# Shaping a minibinder for an AraC-type domain

How does a small protein grip a surface of strands and loops? Such a site mixes nonpolar groups with polar ones, and any polar group that gives up its water needs a new partner. Our target is a bacterial AraC-type arabinose-binding/dimerisation domain-containing protein, and our binder has 70 residues. Every structure and binding outcome here is a computer prediction, not a measurement.

Target: MPVHNWDKLERVALNPVITGKVVQTEKAMVARITCPVGQVNMHTHDFDQITNMLRGKMRWVIEGEGEFIVGPNDVMLMKAGLAHGGEVLEEAEYLDVFVPPRQDFSWYKQKL

Starting binder: GPDYSGFDLENLSPEELYKLVRRNLRLAGVKNKTDADFDAIVKKHGLDPNDPEFADKLFEAVMEEIEAEQ

This is the structural model for those sequences.
């Protein structure tokens, strides 16, 4: 079935404190993620990430680029290898696009 | 695998972390367990809220309990 609805997709735990919903092809993954208020340590990974903000507010740092306050309708581009992180100031919901699809979601399997 | 989110769990108090993990489990489909139910799982499995691996171990324990209920 090539057509999905975000509201009808099952929500899964992606890690101990973050939930999301995932769709993918062989070449790209889109995760709709809800993230609580808190700190996100500077980190890097070997895939591209594009973050499309839907709601909430974050103060985000991207290595070599600076610090940004992002909210609804903002889009962040984080190429593979760039360190990024910051603070979630208001509970956020966003669409992350990963190229290629990431394989390190430990808890993305079937709902409980 | 590496922590994909980088979300800082170390600066949360054990109680704050436990609350977030319970909320996350409920959002992910564990809808019929009360705070007391989670407390009982913590006690049954000997989990320590001060353990750096507490959140992962709680998730595993809850999954074991749900599997056993089926």
């Amino acid at each position: 079935m090539p057509v999905h609805n975000w509201d009808k997709l099952e929500r899964v735990a992606l890690n101990p404190v973050i939930t999301g919903k995932v769709v993918q092809t062989e070449k790209a993954m889109v995760a709709r993620i809800t993230c609580p208020v808190g700190q996100v340590n500077m980190h890097t990974h070997d895939f591209d990430q594009i973050t499309n903000m839907l709601r909430g507010k974050m103060r985000w740092v991207i290595e070599g680029e600076g610090e940004f306050i992002v909210g609804p309708n903002d889009v962040m581009l984080m190429k593979a290898g760039l360190a990024h992180g910051g603070e979630v100031l208001e509970e956020a919901e966003y669409l992350d696009v990963f190229v290629p699809p990431r394989q390190d979601f430990s808890w993305y399997k079937q709902k409980l | 695998g590496p922590d994909y989110s980088g979300f800082d769990l170390e600066n949360l108090s054990p109680e704050e972390l436990y609350k977030l993990v319970r909320r996350n489990l409920r959002l992910a489909g564990v809808k019929n367990k009360t705070d007391a139910d989670f407390d009982a799982i913590v006690k049954k499995h000997g989990l320590d809220p001060n353990d750096p691996e507490f959140a992962d171990k709680l998730f595993e324990a809850v999954m074991e309990e749900i599997e056993a209920e089926q």

Each variant is built on, and compared with, the best so far: the working design.

## Tyr4 to Ser, Phe7 to Asn, Val21 to Glu

What happens when two rings in the opening loop and a valine in helix 1 give way to polar groups? The modelled interface deteriorates sharply, and the binder cannot be placed reliably. Originally, Tyr4 lies against target Leu14, Asn15, Ile18, Arg102 and Phe105, Phe7 covers target Val17 and Cys35 through Gly38, and Val21 meets target Pro16. Lost nonpolar packing is a likely cause.

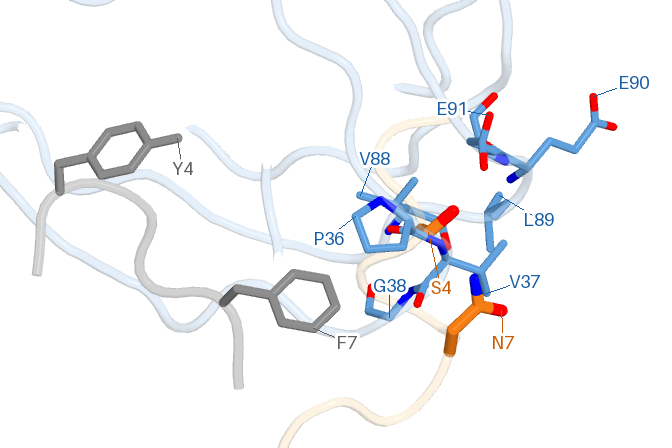
Tyr4 to Ser and Phe7 to Asn, overlaid on the earlier pose near target Pro36 and Val37, with old side chains gray, new ones orange and target residues blue. In every panel, a dashed line is a polar contact in that particular model; some don't hold up in repeat predictions, and the text doesn't count them.

## Ser5 to Ile

Does a branched hydrocarbon suit this loop position? The swap is predicted to be tolerated, without gain. Serine only grazes target Asn15, whereas isoleucine rests against target Leu14 and Phe105. Extra contact need not bring an advantage, and the working design keeps serine.

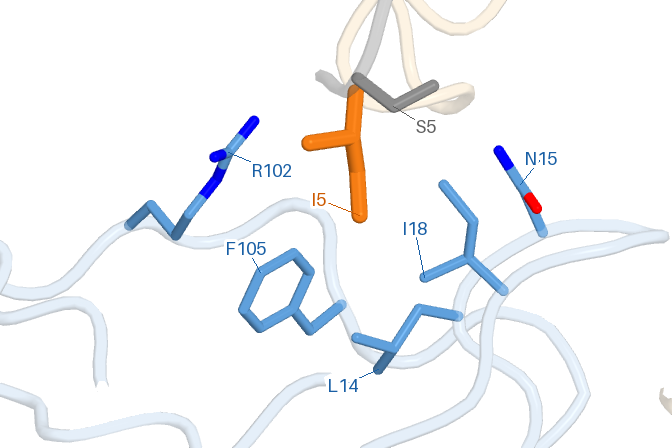
Ser5 to Ile beside target Leu14, Asn15 and Phe105.

## Asp3 to Pro, Phe7 to Asp, Asp56 to Ala

What if two acids go and another appears? This variant is expected to be a much weaker binder, with no dependable pose. Asp3 has no steady partner to lose, and Asp56 only skims target Pro16. Suspicion therefore falls on position 7, where a charge replaces a well-packed ring.

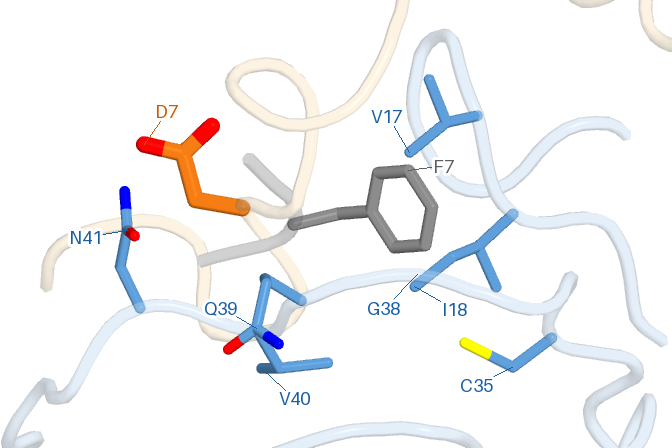
Phe7 to Asp beside target Val17, Ile18 and Cys35.

## Leu25 to Glu, Val30 to Leu, Phe59 to Met

How does the binder's body respond to a new charge and reshaped nonpolar groups? The modelled interface deteriorates, leaving the placement uncertain. All three original residues touch target Leu112, Leu25 only lightly, and Phe59 also meets target Ala13. That cluster may be disturbed, but we cannot tell by which swap.

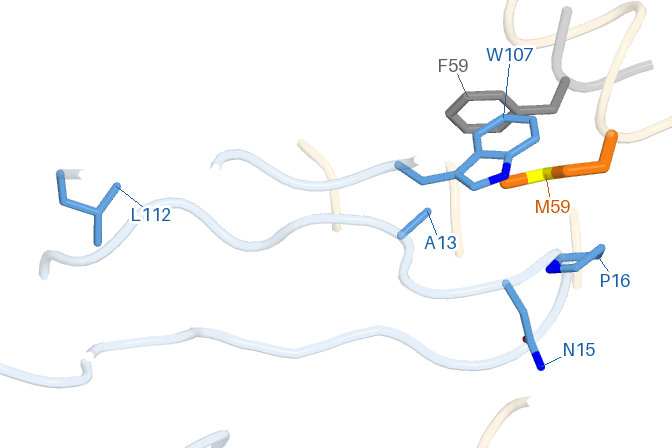
Phe59 to Met near target Ala13, Pro16 and Leu112.

## Phe59 to Met

And the helix 3 methionine alone? It is predicted to be advantageous and joins the working design. Position 59 trades target Ala13 and Leu112 for Pro16, while binder Glu60 gains contact with target Trp107. A flexible chain may let the helix settle differently. The previous setback thus seems to involve the accompanying swaps.

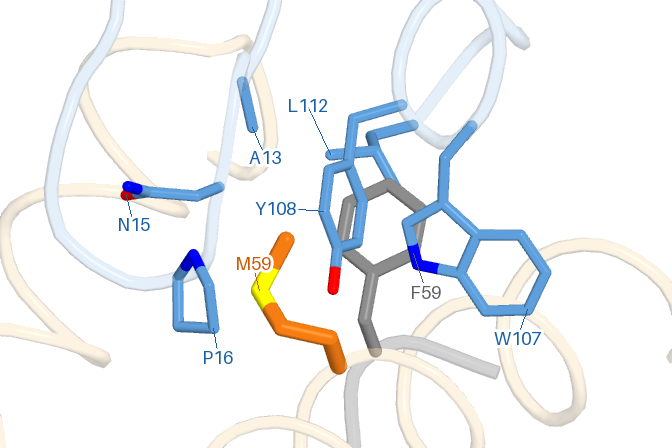
Phe59 to Met among target Ala13, Pro16, Trp107 and Leu112.

## Asp56 to Tyr

What does a ring do one helical turn away? The modelled interface is about as good as before. Tyrosine leans on target Pro16, which aspartate scarcely reaches, but binder Glu60 leaves target Trp107. The effects may cancel, and the swap is not kept.

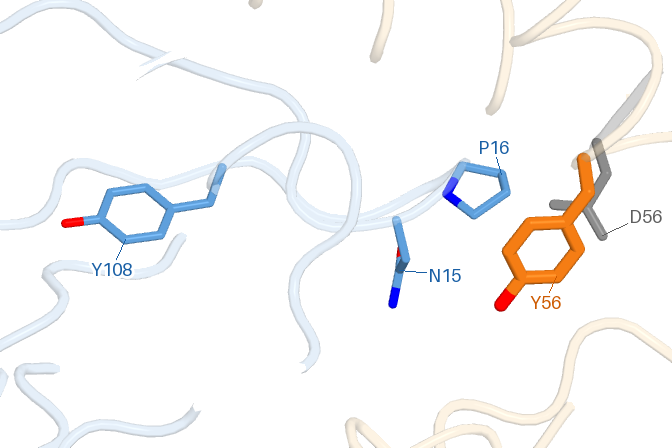
Asp56 to Tyr beside target Asn15, Pro16 and Tyr108.

## Tyr4 to Asn, Ser5 to Ile, Asp56 to Tyr

What if both neutral swaps accompany an amide at position 4? The result is expected to be a much stronger binder, and all three carry forward.

Tyr4's contacts with target Asn15 give way to hydrogen bonds: Asn4 bonds to the backbone of target Thr44, and its own backbone bonds to target Arg102 and Asp104. Ile5 replaces serine's glancing contacts, fitting against target Asn15 and Phe105 and making a backbone bond to His43. Tyr56 spans target Pro16 and Trp107. The loop appears to reseat itself, although Asn4 is not tested alone and the swaps may cooperate.

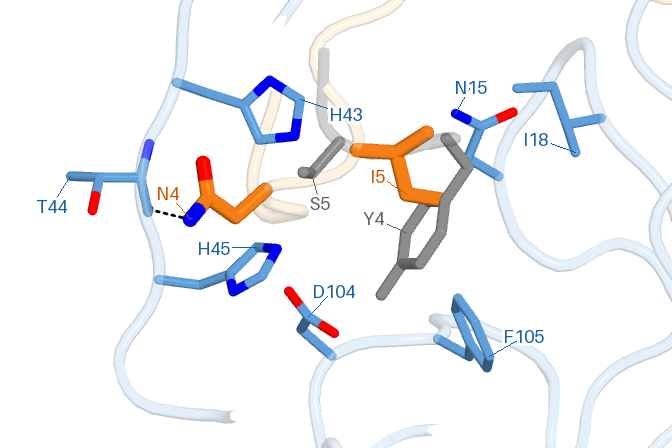
Tyr4 to Asn and Ser5 to Ile near target His43, Thr44 and Phe105, with the old binder overlaid on the new pose.

## Ile5 to Leu, Phe7 to Trp, Val21 to Ile

Are similar nonpolar residues interchangeable? This set is predicted to be damaging. Trp7 retains most of phenylalanine's contacts, but Leu5 loses target Asn15, Phe105 and His43, and Ile21 only brushes target Pro16 and Val17. Binder Asn4 also loses its bond to target Thr44, suggesting that the loop's fit depends on side-chain shape.

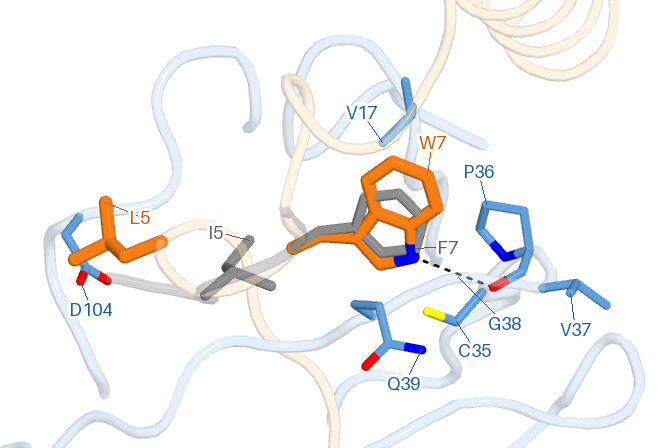
Phe7 to Trp and Ile5 to Leu with target Val17, Pro36 and Asp104.

## Asn4 to His, Phe7 to Ile, Glu60 to Asp

Suppose the loop gains one ring and loses another, while a helix 3 acid shortens? The modelled interface deteriorates greatly. His4 engages target His43 in place of asparagine's partners, Ile7 misses target Ile18 and Val37, and Asp60 loses glutamate's hydrogen bond to target Trp107. Backbone bonds from binder Ile5 and Gly6 vanish too, so the damage may be shared.

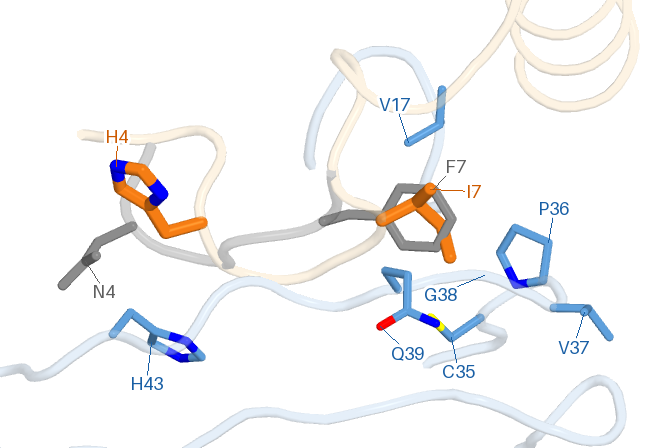
Phe7 to Ile and Asn4 to His with target Val17, Pro36 and His43.

## Glu16 to Lys, Ala28 to Gln, Phe38 to Leu

What follows from a charge reversal and an amide in helix 1, plus a smaller residue in helix 2? The modelled interface improves, and the working design takes all three. Gln28 touches target Val12 and Ala13 just as alanine does, while binder positions 16 and 38 have no lasting target contact before or after. Packing shifts elsewhere, with binder Leu9 reaching target Pro16, but the contacts do not clearly explain the gain.

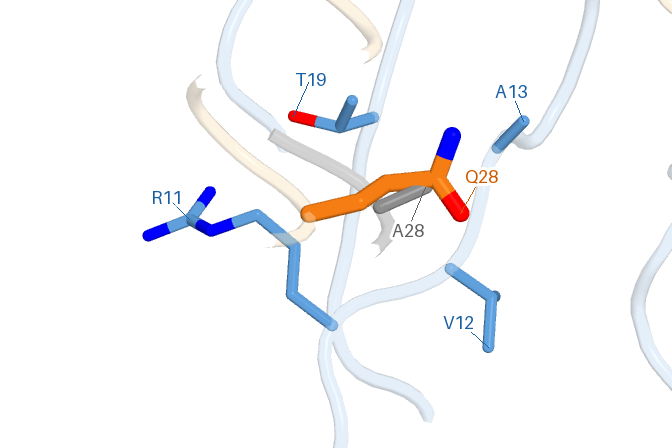
Ala28 to Gln beside target Arg11, Val12 and Ala13.

## Ala55 to Tyr

How does a ring compare with this helix 3 methyl group? The swap is predicted to be severely damaging. Tyrosine keeps alanine's contact with target Pro16 and adds Val17. However, binder Leu9 leaves that proline, and binder Asn24 and Asn4 lose hydrogen bonds to target Asn15 and Asp104, respectively. The bulk probably displaces other parts of the interface.

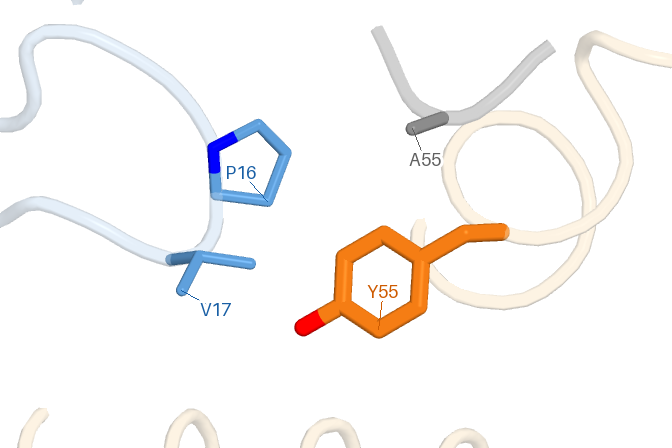
Ala55 to Tyr beside target Pro16 and Val17.

## Ile5 to Leu, Ala55 to Val, Met63 to Lys

What about valine there, alongside a loop leucine and a helix 3 lysine? A far weaker binder is expected. Val55 still meets target Pro16, and Lys63 reaches target Leu112, whereas methionine grazes Trp107. Leu5 gains target Ile18 but loses Asn15 and the His43 bond. Both Leu5 variants lack that bond, hinting that isoleucine's branching helps position the backbone, though neither isolates the effect.

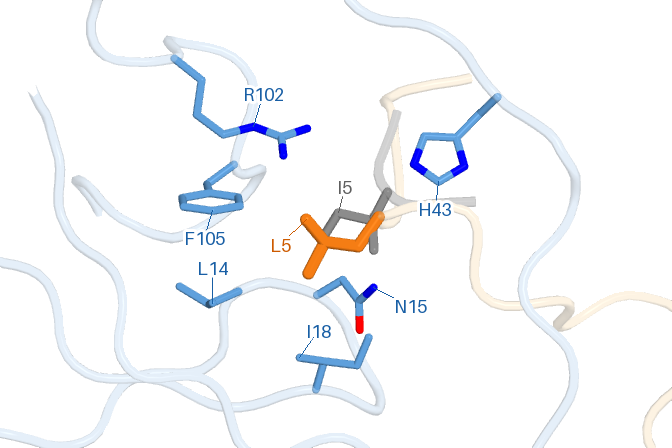
Ile5 to Leu among target Leu14, Ile18, His43 and Phe105.

## Gly6 to Ile, Leu17 to Phe, Leu27 to Phe

What does more nonpolar bulk do in the loop and helix 1? The modelled interface deteriorates badly, and no trustworthy pose emerges. In the working design, Gly6 pairs backbones with target Asn41, Leu27 contacts target Arg11 and Thr34, and Leu17 hardly reaches target Val17. Isoleucine may disfavor a conformation open to glycine, but the new rings could also contribute.

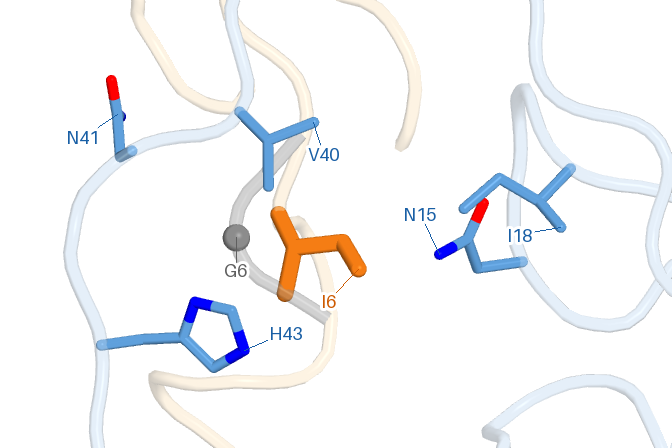
Gly6 to Ile near target Val40, Asn41 and His43.

## Phe7 to Thr, Asn24 to Leu, Met59 to Leu

Can threonine and two leucines serve at these positions? The combination is predicted to be highly damaging, with no reliable placement. It removes the ring covering target Val17 and Pro36, and the methionine against target Pro16 and Trp107. It also removes the helix 1 amide that bonds to the backbone of target Asn15, Pro16 and Ile18, a job leucine's side chain cannot do. Any of these losses could matter.

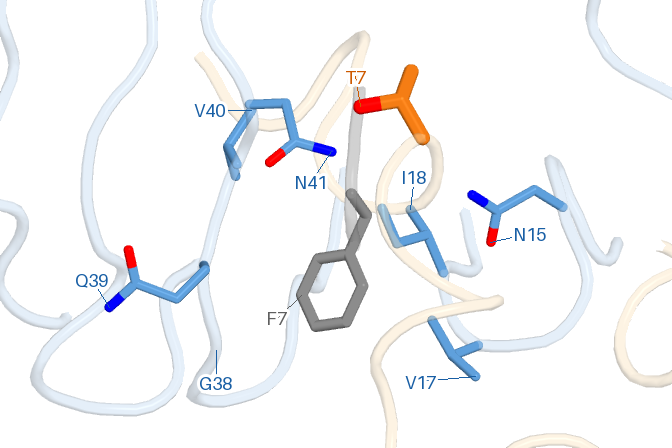
Phe7 to Thr, overlaid on the earlier pose near target Val17, Ile18 and Gly38.

## Asp3 to Leu

Does the start of the loop prefer an acid or a hydrocarbon? The leucine variant is expected to be a weaker binder. Aspartate sits against target Asp104, while leucine only skims target Leu14, Asp104 and Ser106. A polar residue may suit this edge, though contact between two acids is an incomplete explanation.

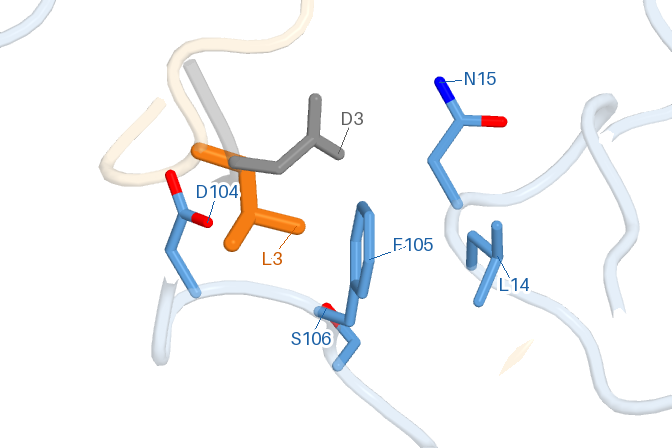
Asp3 to Leu near target Leu14, Asp104 and Ser106.

## Asp3 to Glu, Gly6 to Asn, Glu60 to Ser

What if every replacement is polar? The modelled interface deteriorates markedly. Glu3 loses target Asp104, and Ser60, like glutamate, only grazes target Trp107. Asn6 preserves the backbone pairing with target Asn41 and touches His43, but binder Ile5 loses its bond to that histidine, and binder Asn4 its bond to target Asp104. A side chain at position 6 may crowd the loop, though it is not tested alone.

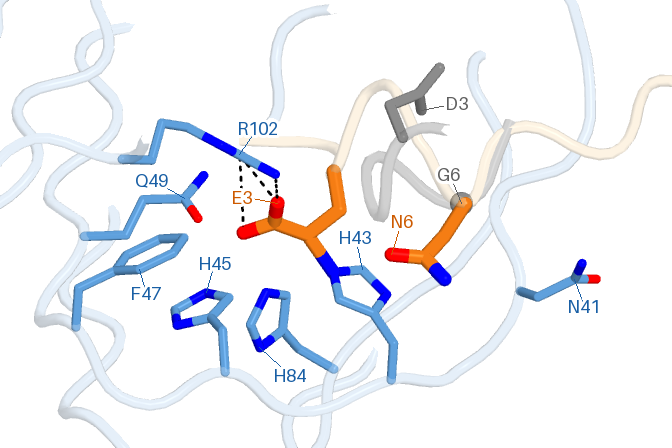
Asp3 to Glu and Gly6 to Asn near target Asn41, His43 and Arg102, with the old binder overlaid on the new pose.

## What this target wants from a binder

The best design carries Tyr4 to Asn, Ser5 to Ile, Glu16 to Lys, Ala28 to Gln, Phe38 to Leu, Asp56 to Tyr and Phe59 to Met. It is expected to be a much stronger binder than the starting design.

Final binder: GPDNIGFDLENLSPEKLYKLVRRNLRLQGVKNKTDADLDAIVKKHGLDPNDPEFAYKLMEAVMEEIEAEQ

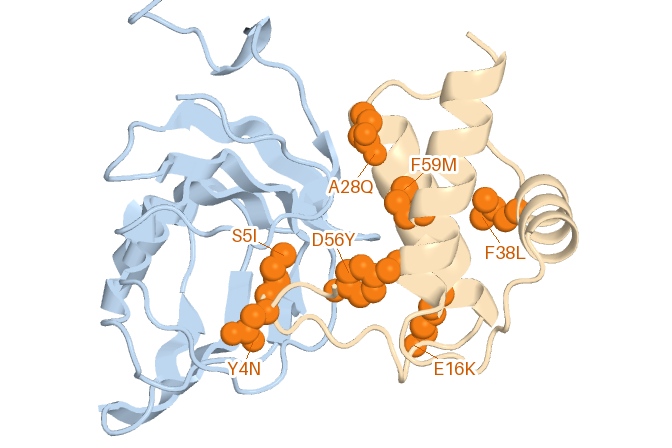
The final complex, with the target pale blue, the binder pale orange and side chains that differ from the start as orange spheres.

The predictions favor a binder loop that combines hydrogen bonds with closely fitted packing: Asn4 bonded to target Thr44, branched Ile5 against target Phe105, Gly6 and Asp8 pairing backbones with target Asn41 and Gln39, and Phe7 covering target Val17, Ile18 and Cys35 through Gly38.

In helix 1, the favored design keeps Asn24's amide on the target backbone and Arg23 in a salt bridge with target Glu91. Helix 3 surrounds target Pro16 with small Ala55, aromatic Tyr56 and flexible Met59, the latter two also reaching target Trp107.

Single swaps argue against a large ring at binder position 55 and leucine at 3. Combined swaps caution, less directly, against replacing Asn4, Ile5, Gly6, Phe7 or Asn24. Above all, the predictions favor packing that leaves the loop's hydrogen bonds intact.